Engineer: The target is an XRE family transcriptional regulator from Lachnospiraceae. Its site mixes nonpolar side chains with charges and exposed backbone, so a binder has to cover greasy surface without stranding polar groups away from water.

Target sequence: MKQQTTDELMKLLTATKNTAELKQYTDTLPEMAAVSTFPEYLNEQMIAHNITAANLIAAAQIQRNYGYQILDGRRSPSRDKVISLCLALKLDLLETQRALTLTKNGQLYSKSKRDSILIFAIEKKLSVIDANALLEELGEPSLS

Starting minibinder, 73 residues: DEEKRKKKKELIEYIKELIKENPSLGSSSKKARQFFIENLKELEKANDEDIEEVYMELQHLKRQILFVIRKSQ

This is the structural model for those sequences.
Amino acid sequence: MKQQTTDELMKLLTATKNTAELKQYTDTLPEMAAVSTFPEYLNEQMIAHNITAANLIAAAQIQRNYGYQILDGRRSPSRDKVISLCLALKLDLLETQRALTLTKNGQLYSKSKRDSILIFAIEKKLSVIDANALLEELGEPSLS
Amino acid sequence: DEEKRKKKKELIEYIKELIKENPSLGSSSKKARQFFIENLKELEKANDEDIEEVYMELQHLKRQILFVIRKSQ
Repeated sequence: MKQQTTDELMKLLTATKNTAELKQYTDTLPEMAAVSTFPEYLNEQMIAHNITAANLIAAAQIQRNYGYQILDGRRSPSRDKVISLCLALKLDLLETQRALTLTKNGQLYSKSKRDSILIFAIEKKLSVIDANALLEELGEPSLS
Repeated sequence: DEEKRKKKKELIEYIKELIKENPSLGSSSKKARQFFIENLKELEKANDEDIEEVYMELQHLKRQILFVIRKSQ
């Protein structure tokens, strides 16, 4: 069985009728739905965007040692650090929301004032510095 | 300083060997192998003014390559 979308997996799961079918679904799930870890996701995006670790950490405004620990998977980043890395990579909104999901953080929520500013920054491909200037201008805490 | 330069050279040679020993490296993405080779070349040419950051970058590059190798297995 090949890689499946979330919708395809939901259809397979909701069609299961008993414990035996559920066991088959869960036994085959690793083959059907390969999920990257956050460090793996970042490595894929860095290669795709042709950005080195040093340049990404600097653009994200993250302290050097802490930045390498995040990229190497030795430290779990805060929500703001995830958003800063995504802005520095110029990821779109869907890619950023996926990064937040992979780090078990809340997705950006358009009914939140601070999150709305961040969604705007992501859509306009603002730098971390410019996003922080906008947050400050509109009375919200900077990414930290 | 001489000890840090020696460790940098040893790490560069190790990374070169990793790339050489894995000819299928990045076969699912042509950009991966080229990205690693170009990044290594730049780090090899880097002035030793910030040798600590160059060393951190080389360590990270090694980990990136090992991730790609493991995913291809």

Analyst: The structures are computed, so every contact and binding effect is a prediction rather than a measurement. Each variant mutates the binder and is compared with the parent sequence, the best design so far.

Engineer: In binder helix 3, M56 rests on target Y68, while E57 hydrogen-bonds to that tyrosine and the backbone of target A53 and A54. Explain what M56→P/E57→M does to binding.

Analyst: It is predicted to impair binding severely. P56 has no stable contact, and M57 touches target A54 without hydrogen bonds. Those lost bonds and a proline within the helix could both contribute.

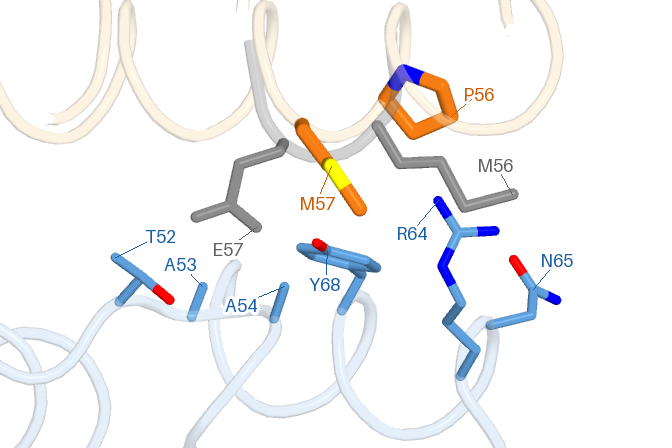
M56→P/E57→M beside target A53, A54 and Y68, with old side chains gray, new ones orange and target residues blue. Dashes in these pictures mark polar contacts in a single prediction; some don't hold up in repeat predictions, and the text doesn't count them.

Engineer: F35, in binder helix 2, lies against target I47, N50 and I51. Does F35→I/E57→M, again replacing the hydrogen-bonding glutamate, improve recognition?

Analyst: No, predicted recognition worsens greatly. The binder cannot be placed reliably, so no contacts explain the result, though E57→M is again a suspect.

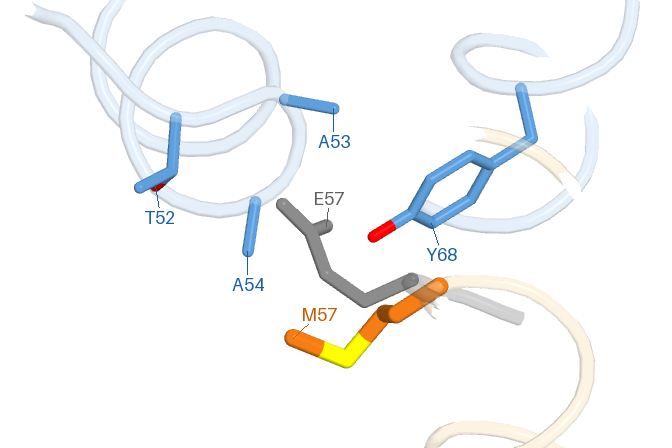
E57→M near target A53, A54 and Y68.

Engineer: Binder E53 and R63 form salt bridges with target R64 and D72, respectively. Does E53→Q/E57→N/R63→H leave binding intact?

Analyst: No, it impairs modelled binding. Both bridges disappear, and the shorter N57 only grazes target A53, A54 and Y68. Any of these losses could matter.

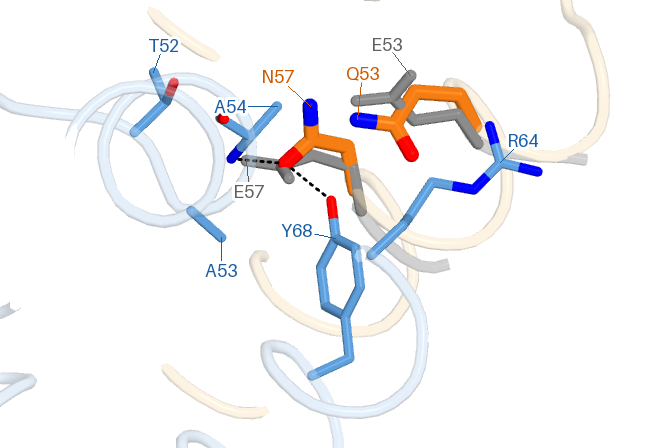
E53→Q/E57→N near target A53, A54, R64 and Y68.

Engineer: Binder E53 lies along target R64 as it pairs with it, while V68 has no lasting contact. Explain what E53→P/V68→N does.

Analyst: It enhances predicted binding and gives the new parent sequence. P53 meets target R64 without a salt bridge, N68 brushes target N43 and I47, and binder M56 gains target R64 and N65. Binder D50 loses its bridge to target R64, and H60 its hydrogen bond to target D72. Proline may suit the start of helix 3, but neither mutation is isolated.

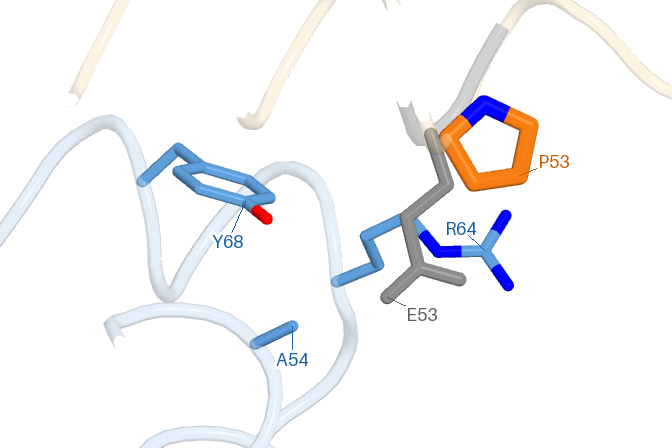
E53→P beside target A54, R64 and Y68.

Engineer: Binder F35 covers target I47, N50 and I51, and H60 contacts target A53, Y68 and L71. Does F35→Y/H60→I confer better recognition?

Analyst: No, computed recognition worsens. Y35 adds a hydrogen bond to the backbone of target I51, but I60 loses target Y68, and binder E57 loses its bond to target A53. A branched side chain may fit position 60 less well than a ring.

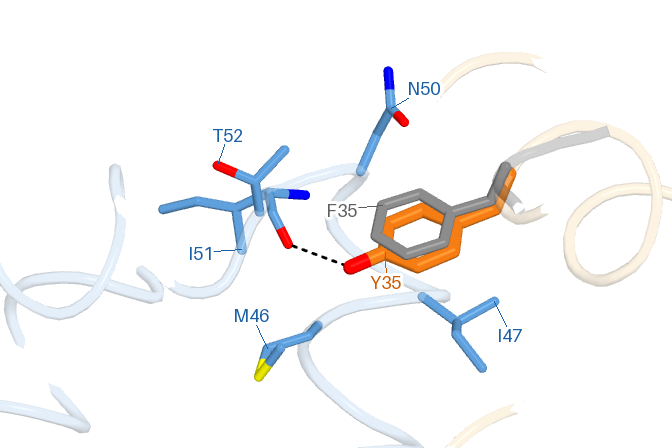
F35→Y among target M46, I47, N50 and I51.

Engineer: Binder N39 skims target T52, P53 touches target R64, and M56 spans target R64, N65 and Y68. Does binding survive N39→R/P53→D/M56→Q intact?

Analyst: No, predicted binding falls sharply, although R39 contacts target T52, D53 pairs with target R64, and Q56 hydrogen-bonds to target R64 and N65. Losing the proline, or binder E57's bond to target A53, may outweigh those gains.

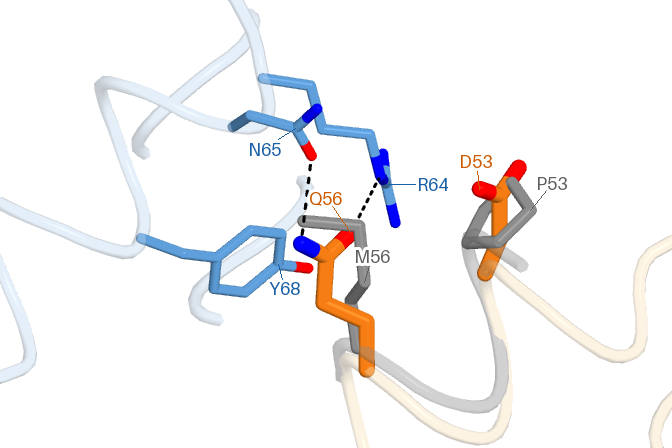
P53→D/M56→Q beside target R64, N65 and Y68.

Engineer: Binder M56 has those same three partners, and F67 leans on target E40 and N43. What does M56→Q/F67→W do to binding?

Analyst: It leaves predicted binding about unchanged, so the parent sequence stays. Q56 keeps target Y68 and hydrogen-bonds to target N65, while W67 lies on target P39 and E40. Both positions seem tolerant.

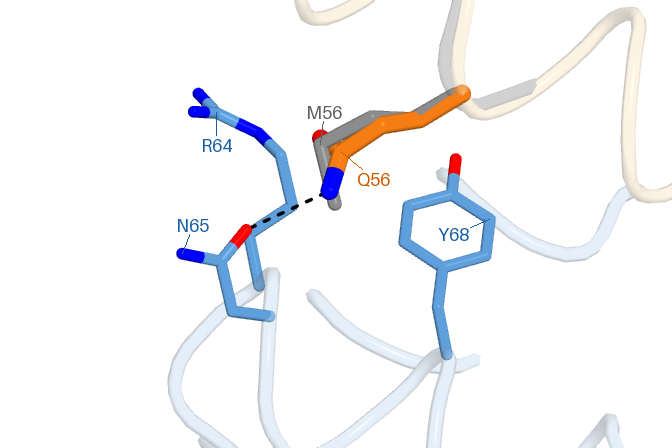
M56→Q beside target R64, N65 and Y68.

Engineer: L11, in binder helix 1, has no regular target partner, while M56 and H60 both touch target Y68. Does L11→V/M56→Q/H60→F improve recognition?

Analyst: Yes, modelled recognition improves, and this becomes the parent sequence. F60 keeps target A53, Y68 and L71 and adds M46 and D72. Binder Q56 and N68 hydrogen-bond to target N65 and N43, respectively, while V11 stays off the interface. Phenylalanine plausibly suits this largely nonpolar patch better, though the credit may be shared.

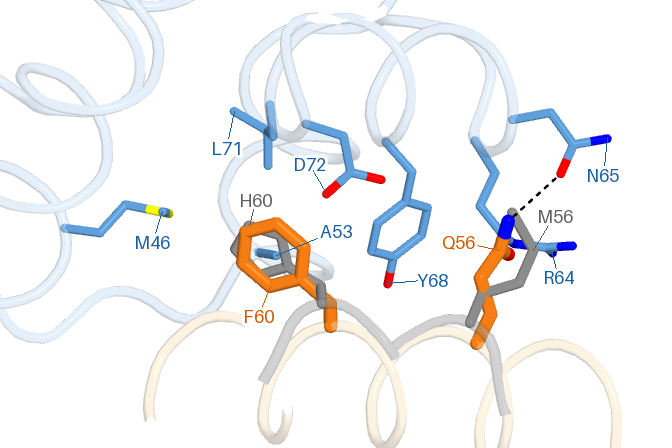
M56→Q/H60→F with target M46, A53, N65, Y68 and L71.

Engineer: Binder A32 touches target I47, Q56 bonds to target N65, and F60 covers that patch. Does A32→M/Q56→L/F60→Y leave binding intact?

Analyst: Yes, essentially untouched in the prediction, and the mutations are not kept. M32 still meets target I47, L56 gives up the hydrogen bond, and Y60 retains every partner except target D72. Keeping a six-membered aromatic ring probably preserves the fit.

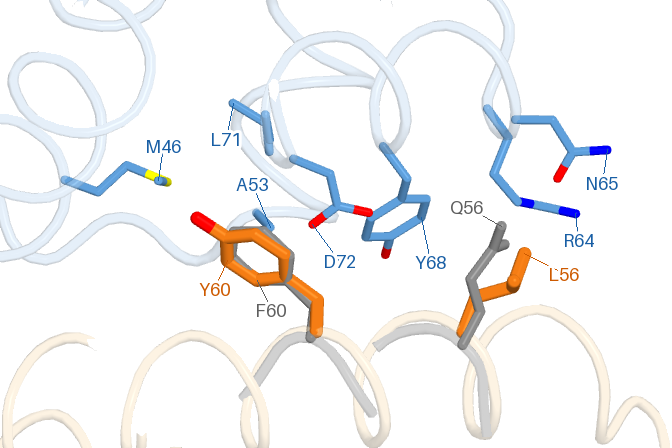
Q56→L/F60→Y with target M46, R64, Y68 and L71.

Engineer: Binder P53 rests on target R64, and F60 reaches target M46. Explain the effect of P53→D/F60→H.

Analyst: It is expected to impair binding greatly. D53 forms a salt bridge with target R64, and H60 hydrogen-bonds to target D72 but loses M46. The added polar bonds apparently cannot replace what proline and phenylalanine provide.

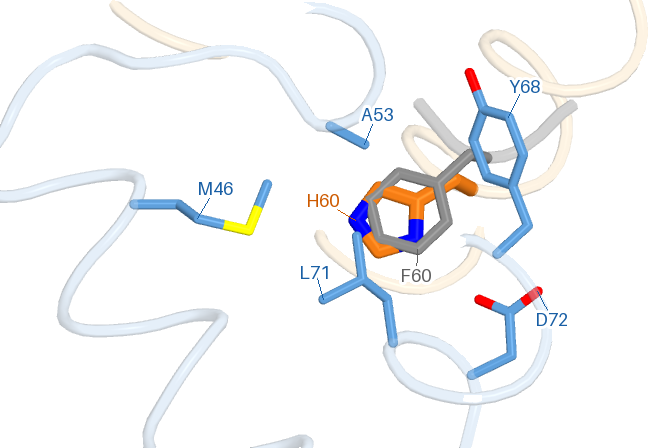
F60→H among target M46, Y68, L71 and D72.

Engineer: Unlike F60 on its patch, binder I12 and R70 have no persistent target contacts. Does I12→V/F60→H/R70→K confer improved recognition?

Analyst: No, predicted recognition worsens. H60 again trades target M46 for a bond to D72, and binder N68 loses its bond to target N43. V12 and K70 remain unengaged, making histidine the likeliest cause. The larger drop with P53→D/F60→H suggests that aspartate carries its own cost.

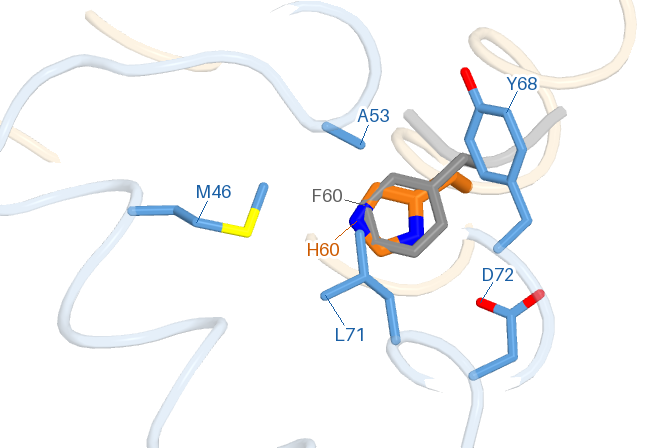
F60→H near target M46, A53, Y68 and D72.

Engineer: Neither Y55 nor R70 in binder helix 3 steadily touches the target. Does Y55→L/R70→K preserve binding?

Analyst: Yes, computed binding is about the same, and the parent sequence stands. A few contacts elsewhere drop away, but neither new side chain engages the target, which probably explains the tolerance.

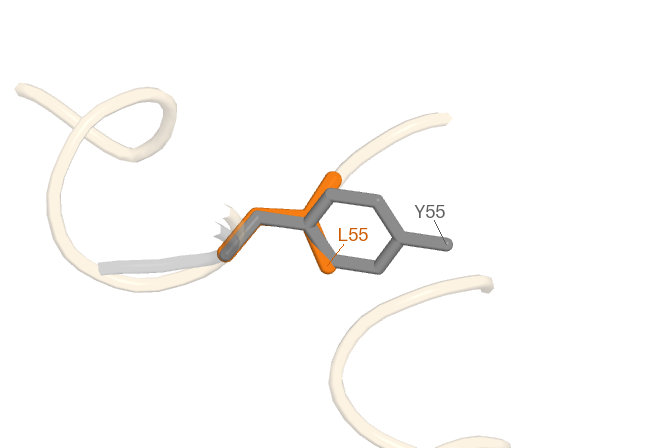
Y55→L, with no target residue near enough to draw.

Engineer: Binder Q56 bonds to target N65, E57 to target A53, A54 and Y68, and F67 touches target E40. Explain what Q56→N/E57→W/F67→K does.

Analyst: It weakens predicted binding, and the binder shifts. W57 takes the patch around target M46 and L71, K67 pairs with target E40, and N56 only grazes target D72 and R74. Binder K31, A32 and F35 each lose a contact, perhaps because the bulky tryptophan forces a rearrangement.

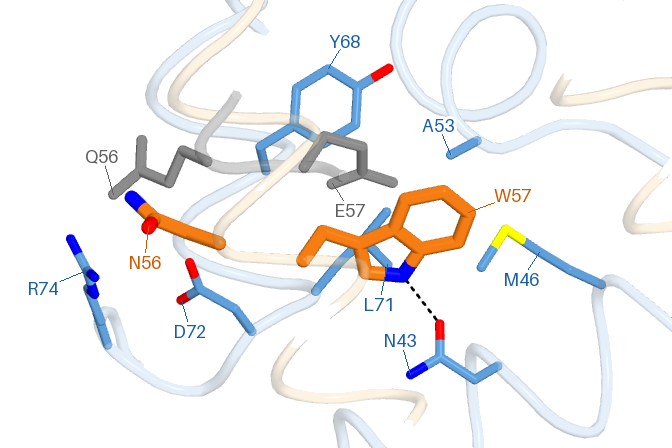
Q56→N/E57→W near target M46, Y68, L71 and D72, with the parent overlaid on the variant's pose.

Engineer: Binder R63 pairs with target D72 but sits near the like charge of target R74, and K71 pairs with target E44. Does R63→I/K71→R improve recognition?

Analyst: No, modelled recognition worsens. R71 keeps its salt bridge, whereas I63 merely rests against target D72. The lost charge pair is probably worth more than the relief from repulsion.

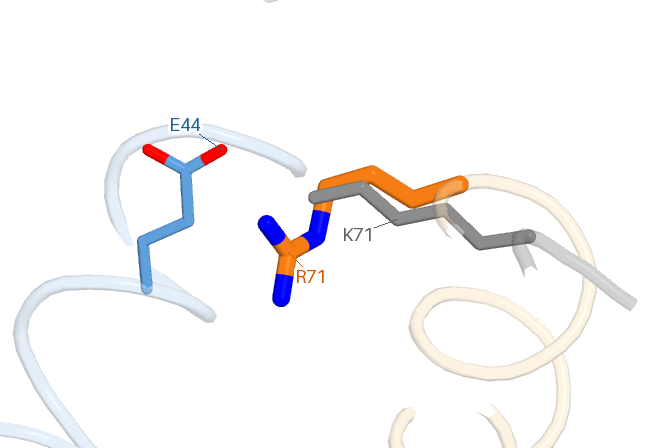
K71→R beside target E44.

Engineer: Binder Q56, R63 and F67 meet target N65, D72 and E40, respectively. Does Q56→H/R63→E/F67→H leave binding intact?

Analyst: No, predicted binding is much poorer. The binder sits differently, and none of the new residues holds a contact. Repulsion between E63 and target D72 is one possible cause.

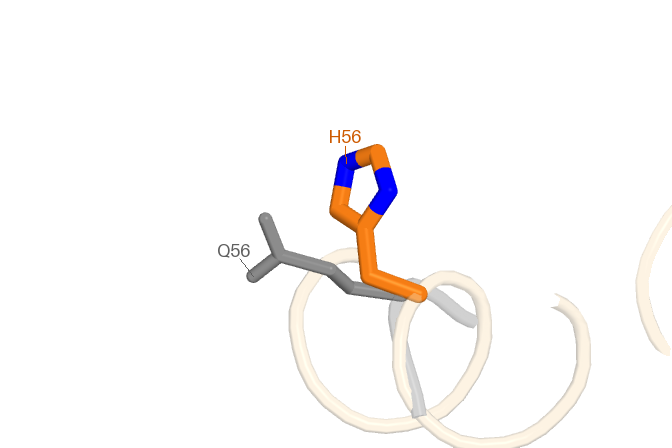
Q56→H, with the parent overlaid on the variant's pose and no target residue near enough to draw.

Engineer: Binder P53 touches target R64, E57 bonds to the target's backbone and Y68, and N68 bonds to target N43. What does P53→L/E57→Q/N68→D do?

Analyst: It severely impairs computed binding, leaving no dependable arrangement from which to read contacts. Glutamine may not reproduce a carboxylate's hydrogen bonds, but the other mutations could also be responsible.

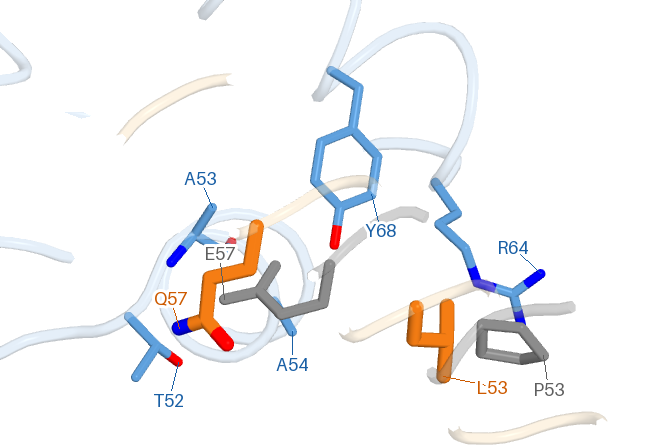
P53→L/E57→Q near target A53, A54, R64 and Y68, with the variant overlaid on the parent's pose.

Engineer: Binder F35 covers target M46, I47, N50 and I51, Q64 bonds to target N43, and K71 pairs with target E44. Does F35→K/Q64→M/K71→F confer better recognition?

Analyst: No, predicted recognition is far worse, and the binder's placement is uncertain. The likely trouble is mismatched chemistry, with a charge facing nonpolar surface and greasy side chains facing polar partners.

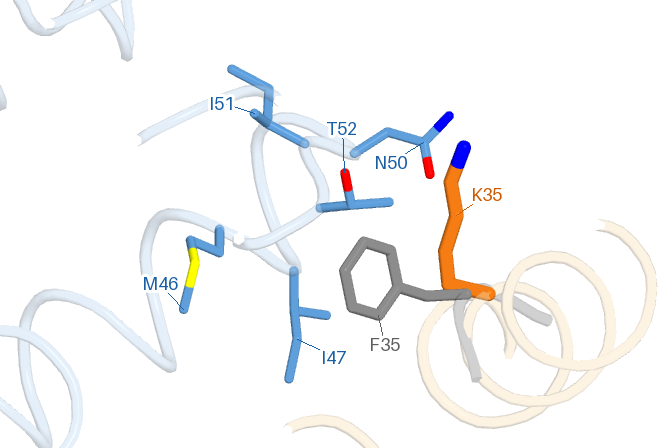
F35→K near target M46, I47, N50 and I51, with the variant overlaid on the parent's pose.

Engineer: Binder Q56 hydrogen-bonds to target N65, and F67 lies against target E40. Does Q56→M/F67→L leave binding intact?

Analyst: Yes, predicted binding is essentially unchanged, and the parent sequence is retained. M56 spreads over target R64, N65 and Y68, and L67 touches target N43. The hydrogen bond at position 56 seems dispensable.

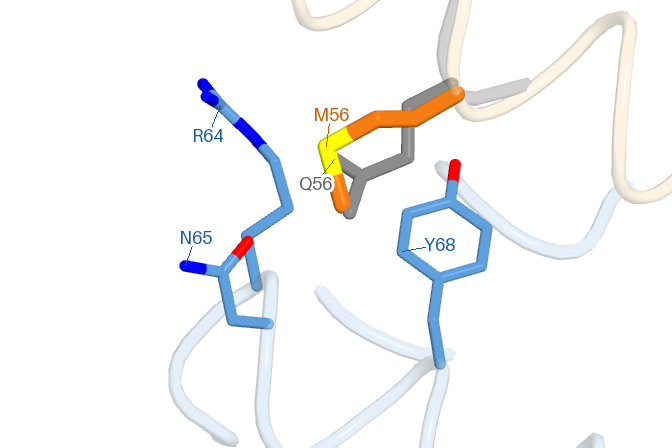
Q56→M beside target R64, N65 and Y68.

Engineer: Which design is best overall?

Analyst: The one carrying L11→V/E53→P/M56→Q/H60→F/V68→N. It is predicted to bind far better than the start, with a confidently modelled interface.

Final sequence: DEEKRKKKKEVIEYIKELIKENPSLGSSSKKARQFFIENLKELEKANDEDIEPVYQELQFLKRQILFNIRKSQ

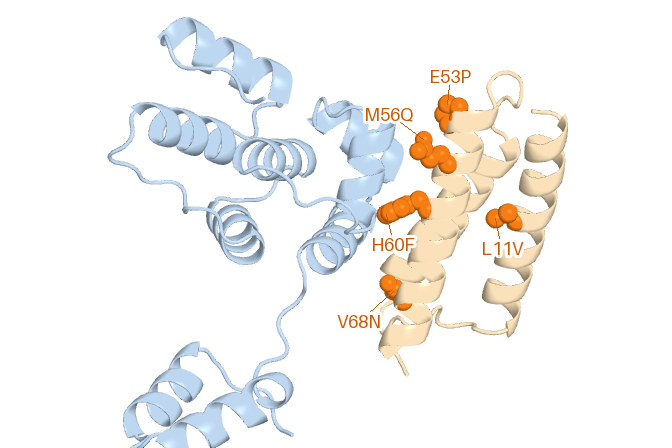
The whole final complex, with the target pale blue, the binder pale orange and side chains that differ from the start as orange spheres.

Engineer: What does this target want from a binder?

Analyst: The predictions favor two aromatic anchors: phenylalanine or tyrosine at binder position 60, against target M46, A53, Y68 and L71, and F35 around target I47, supported by K31, A32 and F36. They also favor E57 for the target's exposed backbone and Y68, and proline at 53 beside target R64. Further along helix 3, the preferred design pairs R63 and K71 with target D72 and E44, and offers the amides Q64 and N68 to target N43. Binder position 56 accepts methionine, glutamine or leucine, and 67 accepts phenylalanine, tryptophan or leucine.

The predictions argue against replacing binder F35, E57 or R63, and against aspartate or leucine at 53, proline at 56, or histidine or isoleucine at 60. Because the mutations come in groups, each preference is an inference. Here an extra salt bridge or hydrogen bond is not expected to help when it costs shape or nonpolar fit.